# Tuning a nanobody against ribosomal protein bL21

The target is bL21, a protein of the large subunit of the bacterial ribosome.

Target sequence: MATYAIVKTGGKQYKVAVGDVVKVEKLESEQGEKVSLPVALVVDGATVTTDAKALAKVAVTGEVLGHTKGPKIRIHKFKNKTGYHKRQGHRQQLTVLKVTGIA

Starting nanobody: QLQLVESGGGLVQPGGSLRLSCEASGFTIRYHIMGWYRQAPGKQRELVAYIYLLGETDYADSVKGRFTISRDNAKNTVYLQMNSLRPEDTAIYYCAKLSGYTSSGRDFYWGKGTPVTVSS

Here is the predicted structure of the unmutated complex.
């Protein structure tokens, strides 16, 4: 059983172990669905697997606990010559995932 | 409601070809390792092929070079191209969703199967 893996999803990487609850970029999946995500790295004790062919057959499996939004952030447009100060609210859409397996 | 519906099975002569399809509903195949298994009468269900998340594949030795698994995430469909068929390939073929690894082992969801008979 692997100690941890680095999951790649949504253009980001996440270090996970079995039992972790992580928030990742939103997945197009339903709450309660078990999903698998590709990995960039697997560590199993002293062994680190980085070979792309080996990693292509490994996935992190998790159960979707739900979807949520990240903290509200401010986005400024490039239209500042007019004294325009309109802010656009933005919240990253996230999926809460309970990691159930690395294999 | 999860469903896997296999089609494309039938009767074919040795040396012939069939293309099996598995249309999924109730979930998207993109986040799942998908596969084909088969079961001949009186035998245990056995692996035929897997397709992994990024397109890497595995095959049972008995079908390597003759069968090709593929997926089309946009159509939510998995395929099995079976060439150079032999009487030993006669079985009910099942599409499988591999739900991944849990603390109690791997979860599988199976289709109803599509029969393939290879006979002269």
């Amino acid at each position: 059983m692997a100690t941890y893996a680095i999951v790649k999803t949504g253009g980001k990487q996440y270090k996970v172990a079995v039992g972790d609850v992580v928030k990742v970029e939103k997945l197009e999946s339903e709450q309660g669905e078990k999903v698998s995500l590709p990995v960039a790295l697997v560590v199993d004790g002293a062994t680190v697997t980085t070979d792309a062919k080996a990693l292509a057959k490994v996935a992190v499996t998790g159960e979707v606990l739900g979807h949520t939004k990240g903290p509200k952030i401010r986005i400024h447009k490039f239209k500042n010559k007019t004294g325009y100060h309109k802010r656009q609210g933005h919240r990253q859409q996230l999926t809460v995932l309970k990691v159930t397996g690395i294999a | 409601q999860l469903q896997l519906v296999e089609s494309g099975g039938g009767l074919v002569q040795p040396g012939g070809s069939l293309r099996l399809s598995c249309e999924a509903s109730g979930f998207t195949i993109r986040y799942h390792i998908m596969g084909w298994y088969r079961q001949a009468p009186g035998k245990q269900r056995e692996l035929v092929a897997y397709i992994y998340l990024l397109g890497e594949t595995d095959y049972a030795d008995s079908v390597k070079g003759r069968f090709t698994i593929s997926r089309d995430n946009a159509k939510n469909t998995v395929y099995l191209q079976m060439n150079s068929l032999r009487p030993e390939d006669t079985a009910i073929y099942y599409c499988a969703k591999l739900s991944g690894y849990t603390s109690s082992g791997r979860d599988f969801y199976w289709g109803k199967g599509t029969p393939v008979t290879v006979s002269s």

Every structure and binding outcome here comes from computation, not experiment. Residues are numbered sequentially along each chain.

The site centres on the target's strand from Glu33 to Leu37 and the acidic loop before it, where the binder's CDR1 sits. CDR2 reaches target Pro38 and a helix carrying Ala56 and Lys57, while CDR3 meets target Lys34 and the C-terminus. Each mutant is compared with the baseline, the best design so far.

## Phe27Arg

For Phe27Arg, the predicted outcome is a gain of affinity. In CDR1, phenylalanine only grazes target Glu33, whereas arginine lies against it and forms salt bridges with both Glu30 and Glu33. A polar side chain probably suits this acidic patch better. Binder Tyr101 also gains contact with target Ala103, and the mutant becomes the baseline.

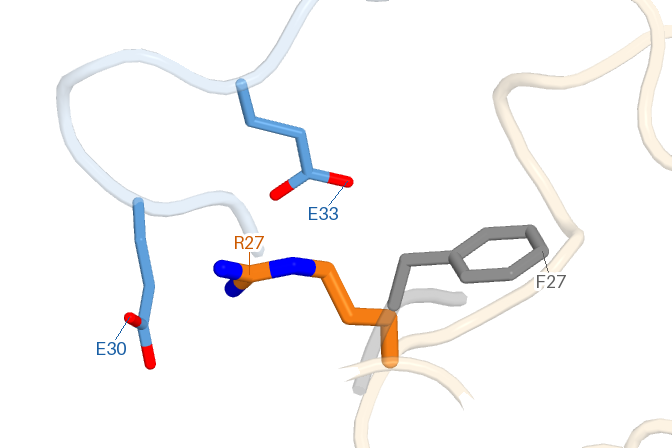
Phe27Arg beside target Glu30 and Glu33, with the old side chain gray, the new one orange and target residues blue. Here and below, any dashes link polar atoms that lie close in one sampled model; the text counts only contacts that most of the models share.

## Tyr31Gln

With Tyr31Gln, the binder is predicted to grip far worse. In CDR1, Tyr31 nestles against target Leu27, Glu28, Val35 and Leu37, hydrogen-bonds to the Glu28 backbone and pairs backbone to backbone with Ser36. The mutant cannot be placed reliably, perhaps because glutamine lacks the ring that covers this largely nonpolar surface. Tyr31 stays.

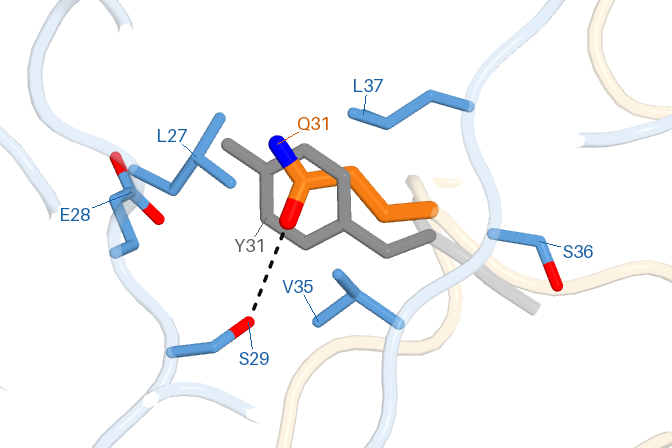
Tyr31Gln among target Leu27, Glu28, Val35, Ser36 and Leu37.

## Tyr31Trp

Were the binder to take on Tyr31Trp, the expected result would be a large loss of binding. Again no dependable pose emerges, so an aromatic ring alone is not enough. Tyrosine's size and hydroxyl seem to fit this spot specifically, and it is kept.

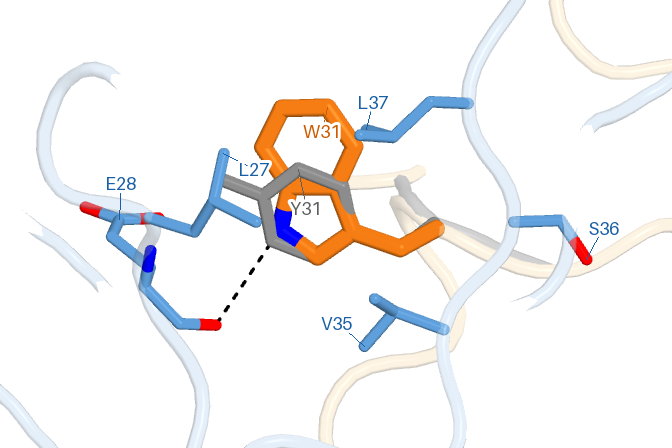
Tyr31Trp among target Leu27, Glu28, Val35, Ser36 and Leu37.

## Arg27Tyr

For Arg27Tyr, the prediction is essentially unchanged affinity. Tyrosine gives up both salt bridges but still rests on target Glu33. Charge is therefore unlikely to be the whole advantage over phenylalanine, and close contact from a polar-tipped side chain may suffice. The baseline keeps arginine.

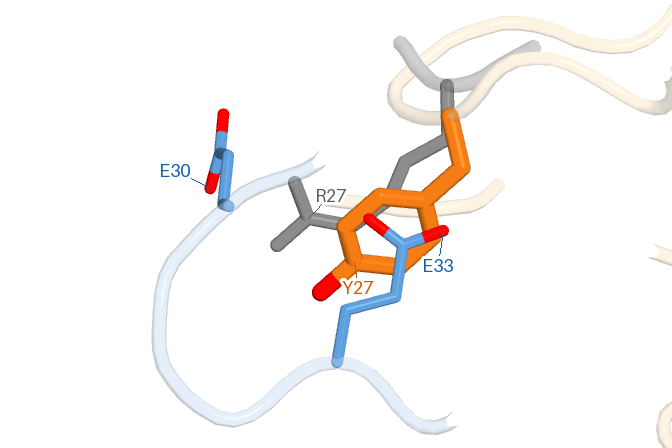
Arg27Tyr beside target Glu30 and Glu33.

## Gly100Gln

With Gly100Gln, the modelled grip is about the same. This CDR3 glycine only brushes target Thr61, while glutamine hydrogen-bonds to target Lys34. The bond may merely repay the cost of ordering a flexible side chain, and the edit is not kept.

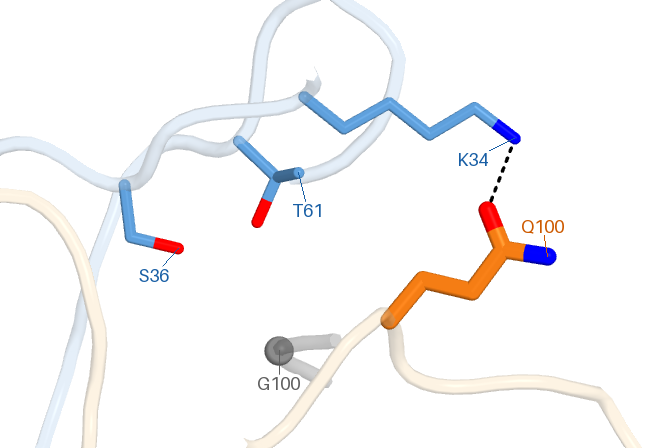
Gly100Gln near target Lys34, Ser36 and Thr61.

## Leu54Met

Were the binder to adopt Leu54Met, little change in binding would be expected. Both hydrophobic side chains lean on target Pro38 from CDR2, apparently doing the same job. Leucine stays.

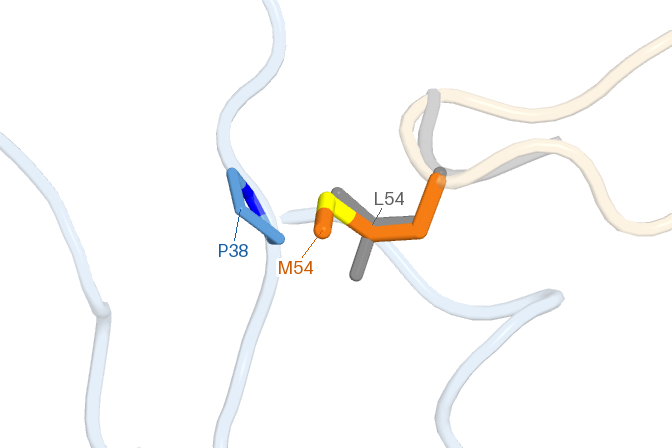
Leu54Met next to target Pro38.

## Glu56Ala

The predicted outcome of Glu56Ala is higher affinity. Before and after, this CDR2 residue sits against the target's helix at Ala56 and Lys57. Glutamate forms no salt bridge there, so alanine may offer the contact without the cost of stripping water from a charge. Binder His32 also gains a hydrogen bond to the backbone of target Lys34. The edit joins the baseline.

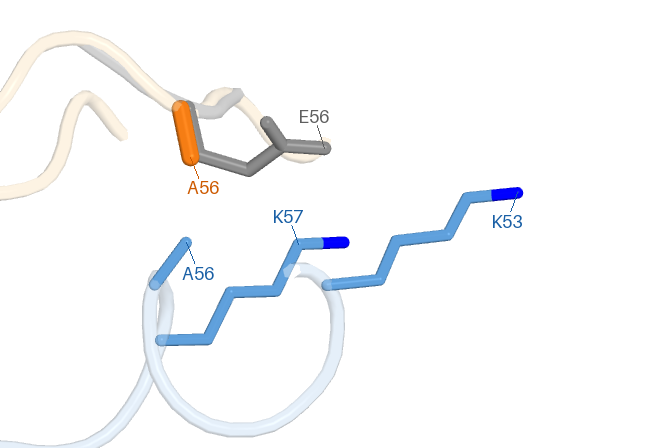
Glu56Ala near target Lys53, Ala56 and Lys57.

## Ile33Leu

With Ile33Leu, the computed grip is far weaker. Binder Ile33, in CDR1, has no lasting contact with the target, yet the mutant finds no reliable pose. The contacts do not explain this, though isoleucine may support the loop's shape. The edit is dropped.

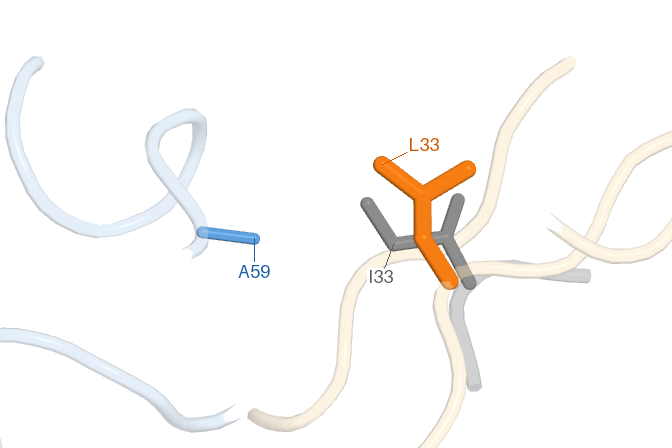
Ile33Leu with target Ala59.

## Asp58Glu + Ser99Arg + Arg106Thr

Taking on Asp58Glu + Ser99Arg + Arg106Thr would bring a large predicted loss of binding. In CDR2, Glu58 preserves the salt bridge to target Lys57. In CDR3, position 99 still only skims target Lys34, and position 106 has no stable contact either way. Arginine near that lysine could be repelled, but the contacts single out no cause. The baseline stands.

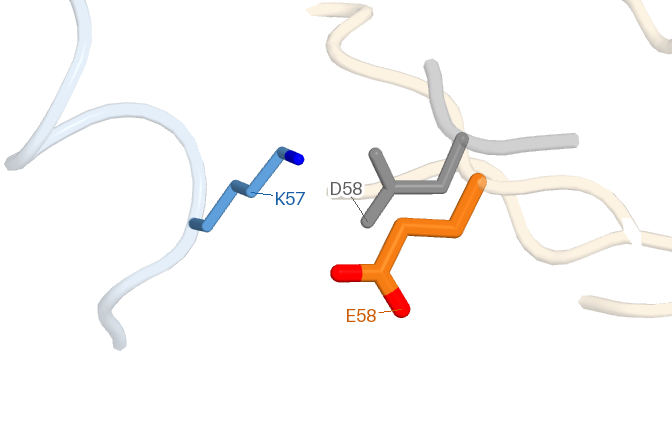
Asp58Glu beside target Lys57.

## Gly26Tyr + His32Trp + Ser99Asp

For Gly26Tyr + His32Trp + Ser99Asp, the prediction is a large gain of affinity. In CDR1, Tyr26 makes no lasting contact, while Trp32 keeps histidine's hydrogen bond and packing with target Glu33 but lets go of Val35 and the Lys34 backbone. Binder Asp99 now lies against target Lys34, where a negative charge plausibly helps.

Elsewhere, binder Ile33 meets target Ser36, and binder Lys97 hydrogen-bonds to the backbone of target Lys34. Binder Arg27 shifts its packing from target Glu33 to Glu30, and binder Leu54 eases off target Pro38. No single edit can take the credit, and all three enter the baseline.

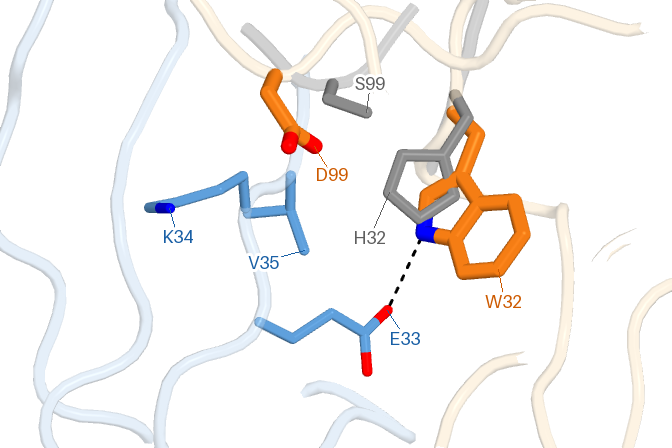
His32Trp and Ser99Asp along target Glu33, Lys34 and Val35.

## Arg27Phe

With Arg27Phe, the binder is expected to hold on far less well. Arginine touches target Glu30 and forms a salt bridge with Glu33, whereas the mutant has no trustworthy pose. A wholly nonpolar ring again seems ill suited to these carboxylates, so Arg27 stays.

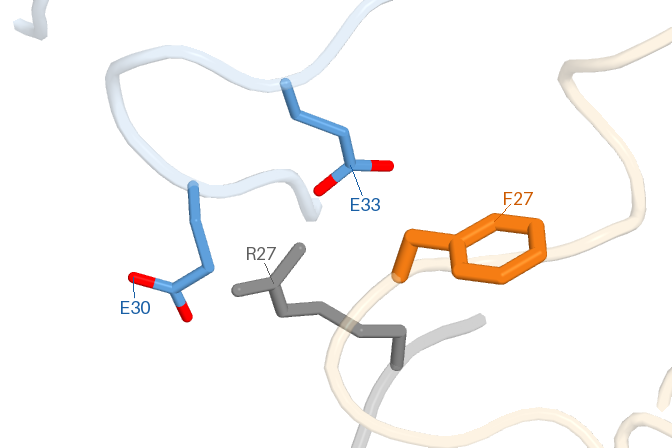
Arg27Phe laid onto the earlier design's pose, beside target Glu30 and Glu33.

## Arg30His + Leu54Ala + Ala56Met

Were the binder to carry Arg30His + Leu54Ala + Ala56Met, predicted binding would fall. In CDR1, His30 adds a hydrogen bond to target Glu28. In CDR2, Ala54 loses leucine's faint touch on target Pro38, and Met56 keeps the helix contacts.

Binder Leu98 and Tyr101 gain contact with target Thr61, but binder Thr28 leaves target Glu28, and Trp32 loses its hydrogen bond to target Glu33. The disturbance in CDR1 may outweigh the gains, though no one edit can be blamed. None is kept.

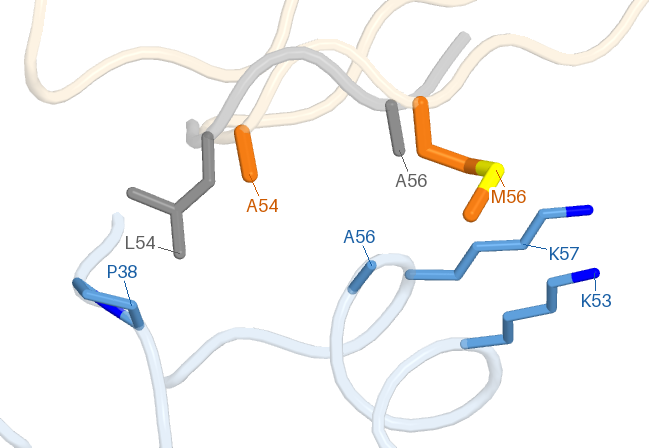
Ala56Met and Leu54Ala near target Pro38, Lys53, Ala56 and Lys57.

## Asp99Glu

For Asp99Glu, the computed outcome is no real change in affinity. The longer CDR3 side chain stays against target Lys34 and adds a salt bridge to it. Either acid appears to serve, and the baseline retains aspartate.

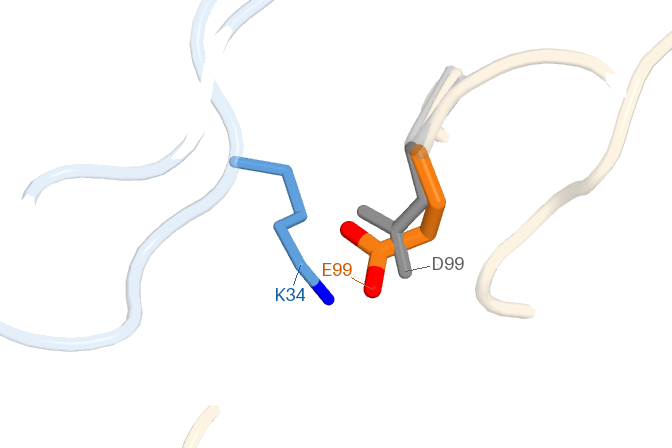
Asp99Glu beside target Lys34.

## Tyr101Lys

With Tyr101Lys, the predicted grip weakens. The CDR3 tyrosine rests on Ala103, the target's last residue, while lysine finds no steady partner. Losing the ring's packing is the likely cost, and Tyr101 stays.

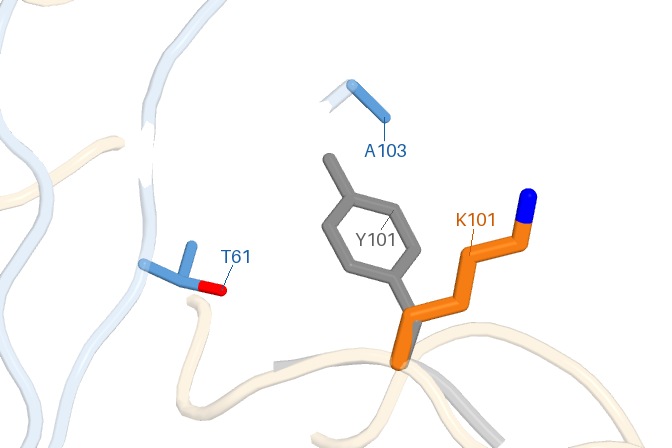
Tyr101Lys near target Thr61 and Ala103.

## Arg27Phe + Trp32His + Asp99Ser

Adopting Arg27Phe + Trp32His + Asp99Ser would be expected to weaken binding greatly. Binder Phe27 loses the salt bridge to target Glu33, and Ser99 scarcely reaches target Lys34. Binder His32 still hydrogen-bonds to target Glu33 and regains Val35, but binder Ile33 slips from target Ser36. A poorer match to the target's charges may explain the combined loss. The baseline is unchanged.

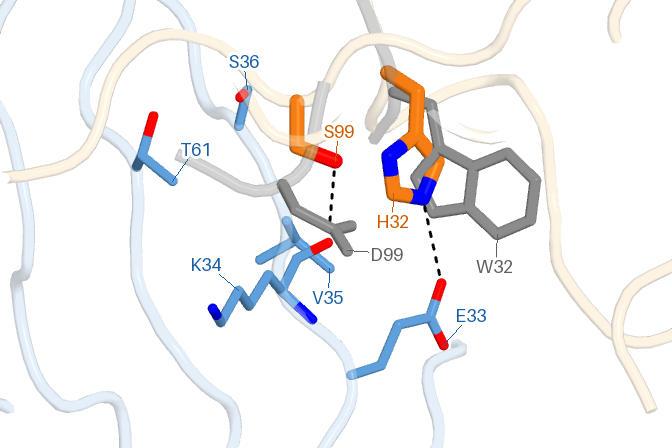
Trp32His and Asp99Ser near target Glu33, Lys34, Val35, Ser36 and Thr61.

## Lys97Leu + Leu98Tyr + Asp99Ser

For Lys97Leu + Leu98Tyr + Asp99Ser, the predicted outcome is a large loss of affinity. In the baseline's CDR3, Lys97 and Asp99 both engage target Lys34, while Leu98 lightly touches target Lys34, Ser36 and Thr61. The mutant cannot be positioned with confidence. Lost polar contacts, added bulk or both could be responsible, and the edits are discarded.

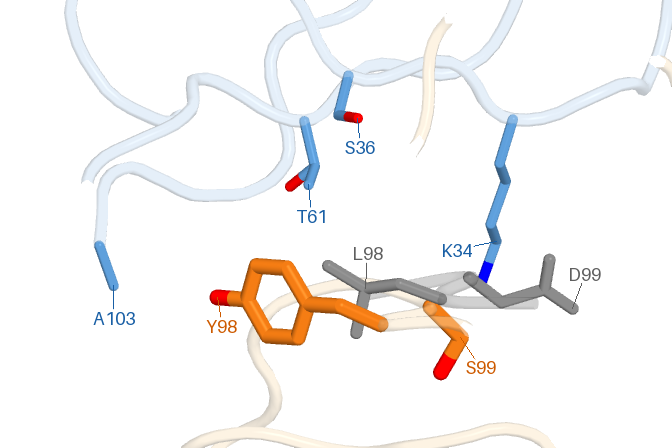
Leu98Tyr and Asp99Ser near target Lys34, Ser36, Thr61 and Ala103.

## What this target wants from a binder

The best design carries Gly26Tyr + Phe27Arg + His32Trp + Glu56Ala + Ser99Asp. It is predicted to bind far better than the start, with a confidently modelled interface.

Final sequence: QLQLVESGGGLVQPGGSLRLSCEASYRTIRYWIMGWYRQAPGKQRELVAYIYLLGATDYADSVKGRFTISRDNAKNTVYLQMNSLRPEDTAIYYCAKLDGYTSSGRDFYWGKGTPVTVSS

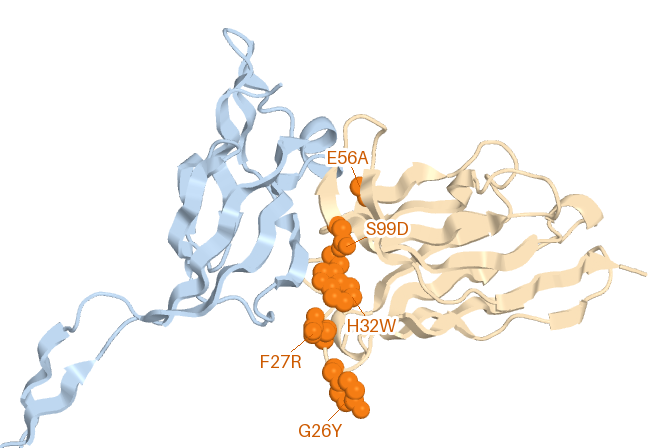
The whole final complex, with the target pale blue, the binder pale orange and side chains that differ from the start as orange spheres.

The predictions favor a CDR1 anchored by Tyr31, with isoleucine at 33 and a polar-tipped residue at 27 facing target Glu30 and Glu33. Arginine fills that role, and tyrosine does about as well where tried. Tyr26, Trp32 and Asp99 are favored as a group.

In CDR2, the favored design has Leu53 on the target's strand, leucine or methionine at 54, alanine at 56, and Tyr52 and Asp58 against target Lys57. In CDR3, it has Lys97 and either acid at 99 engaging target Lys34, and Tyr101 on target Ala103.

The predictions argue against glutamine or tryptophan at binder position 31, phenylalanine at 27, leucine at 33 and lysine at 101. They also caution against simply adding polar contacts, since a new hydrogen bond from 100 or salt bridge from 99 leaves computed binding about where it was.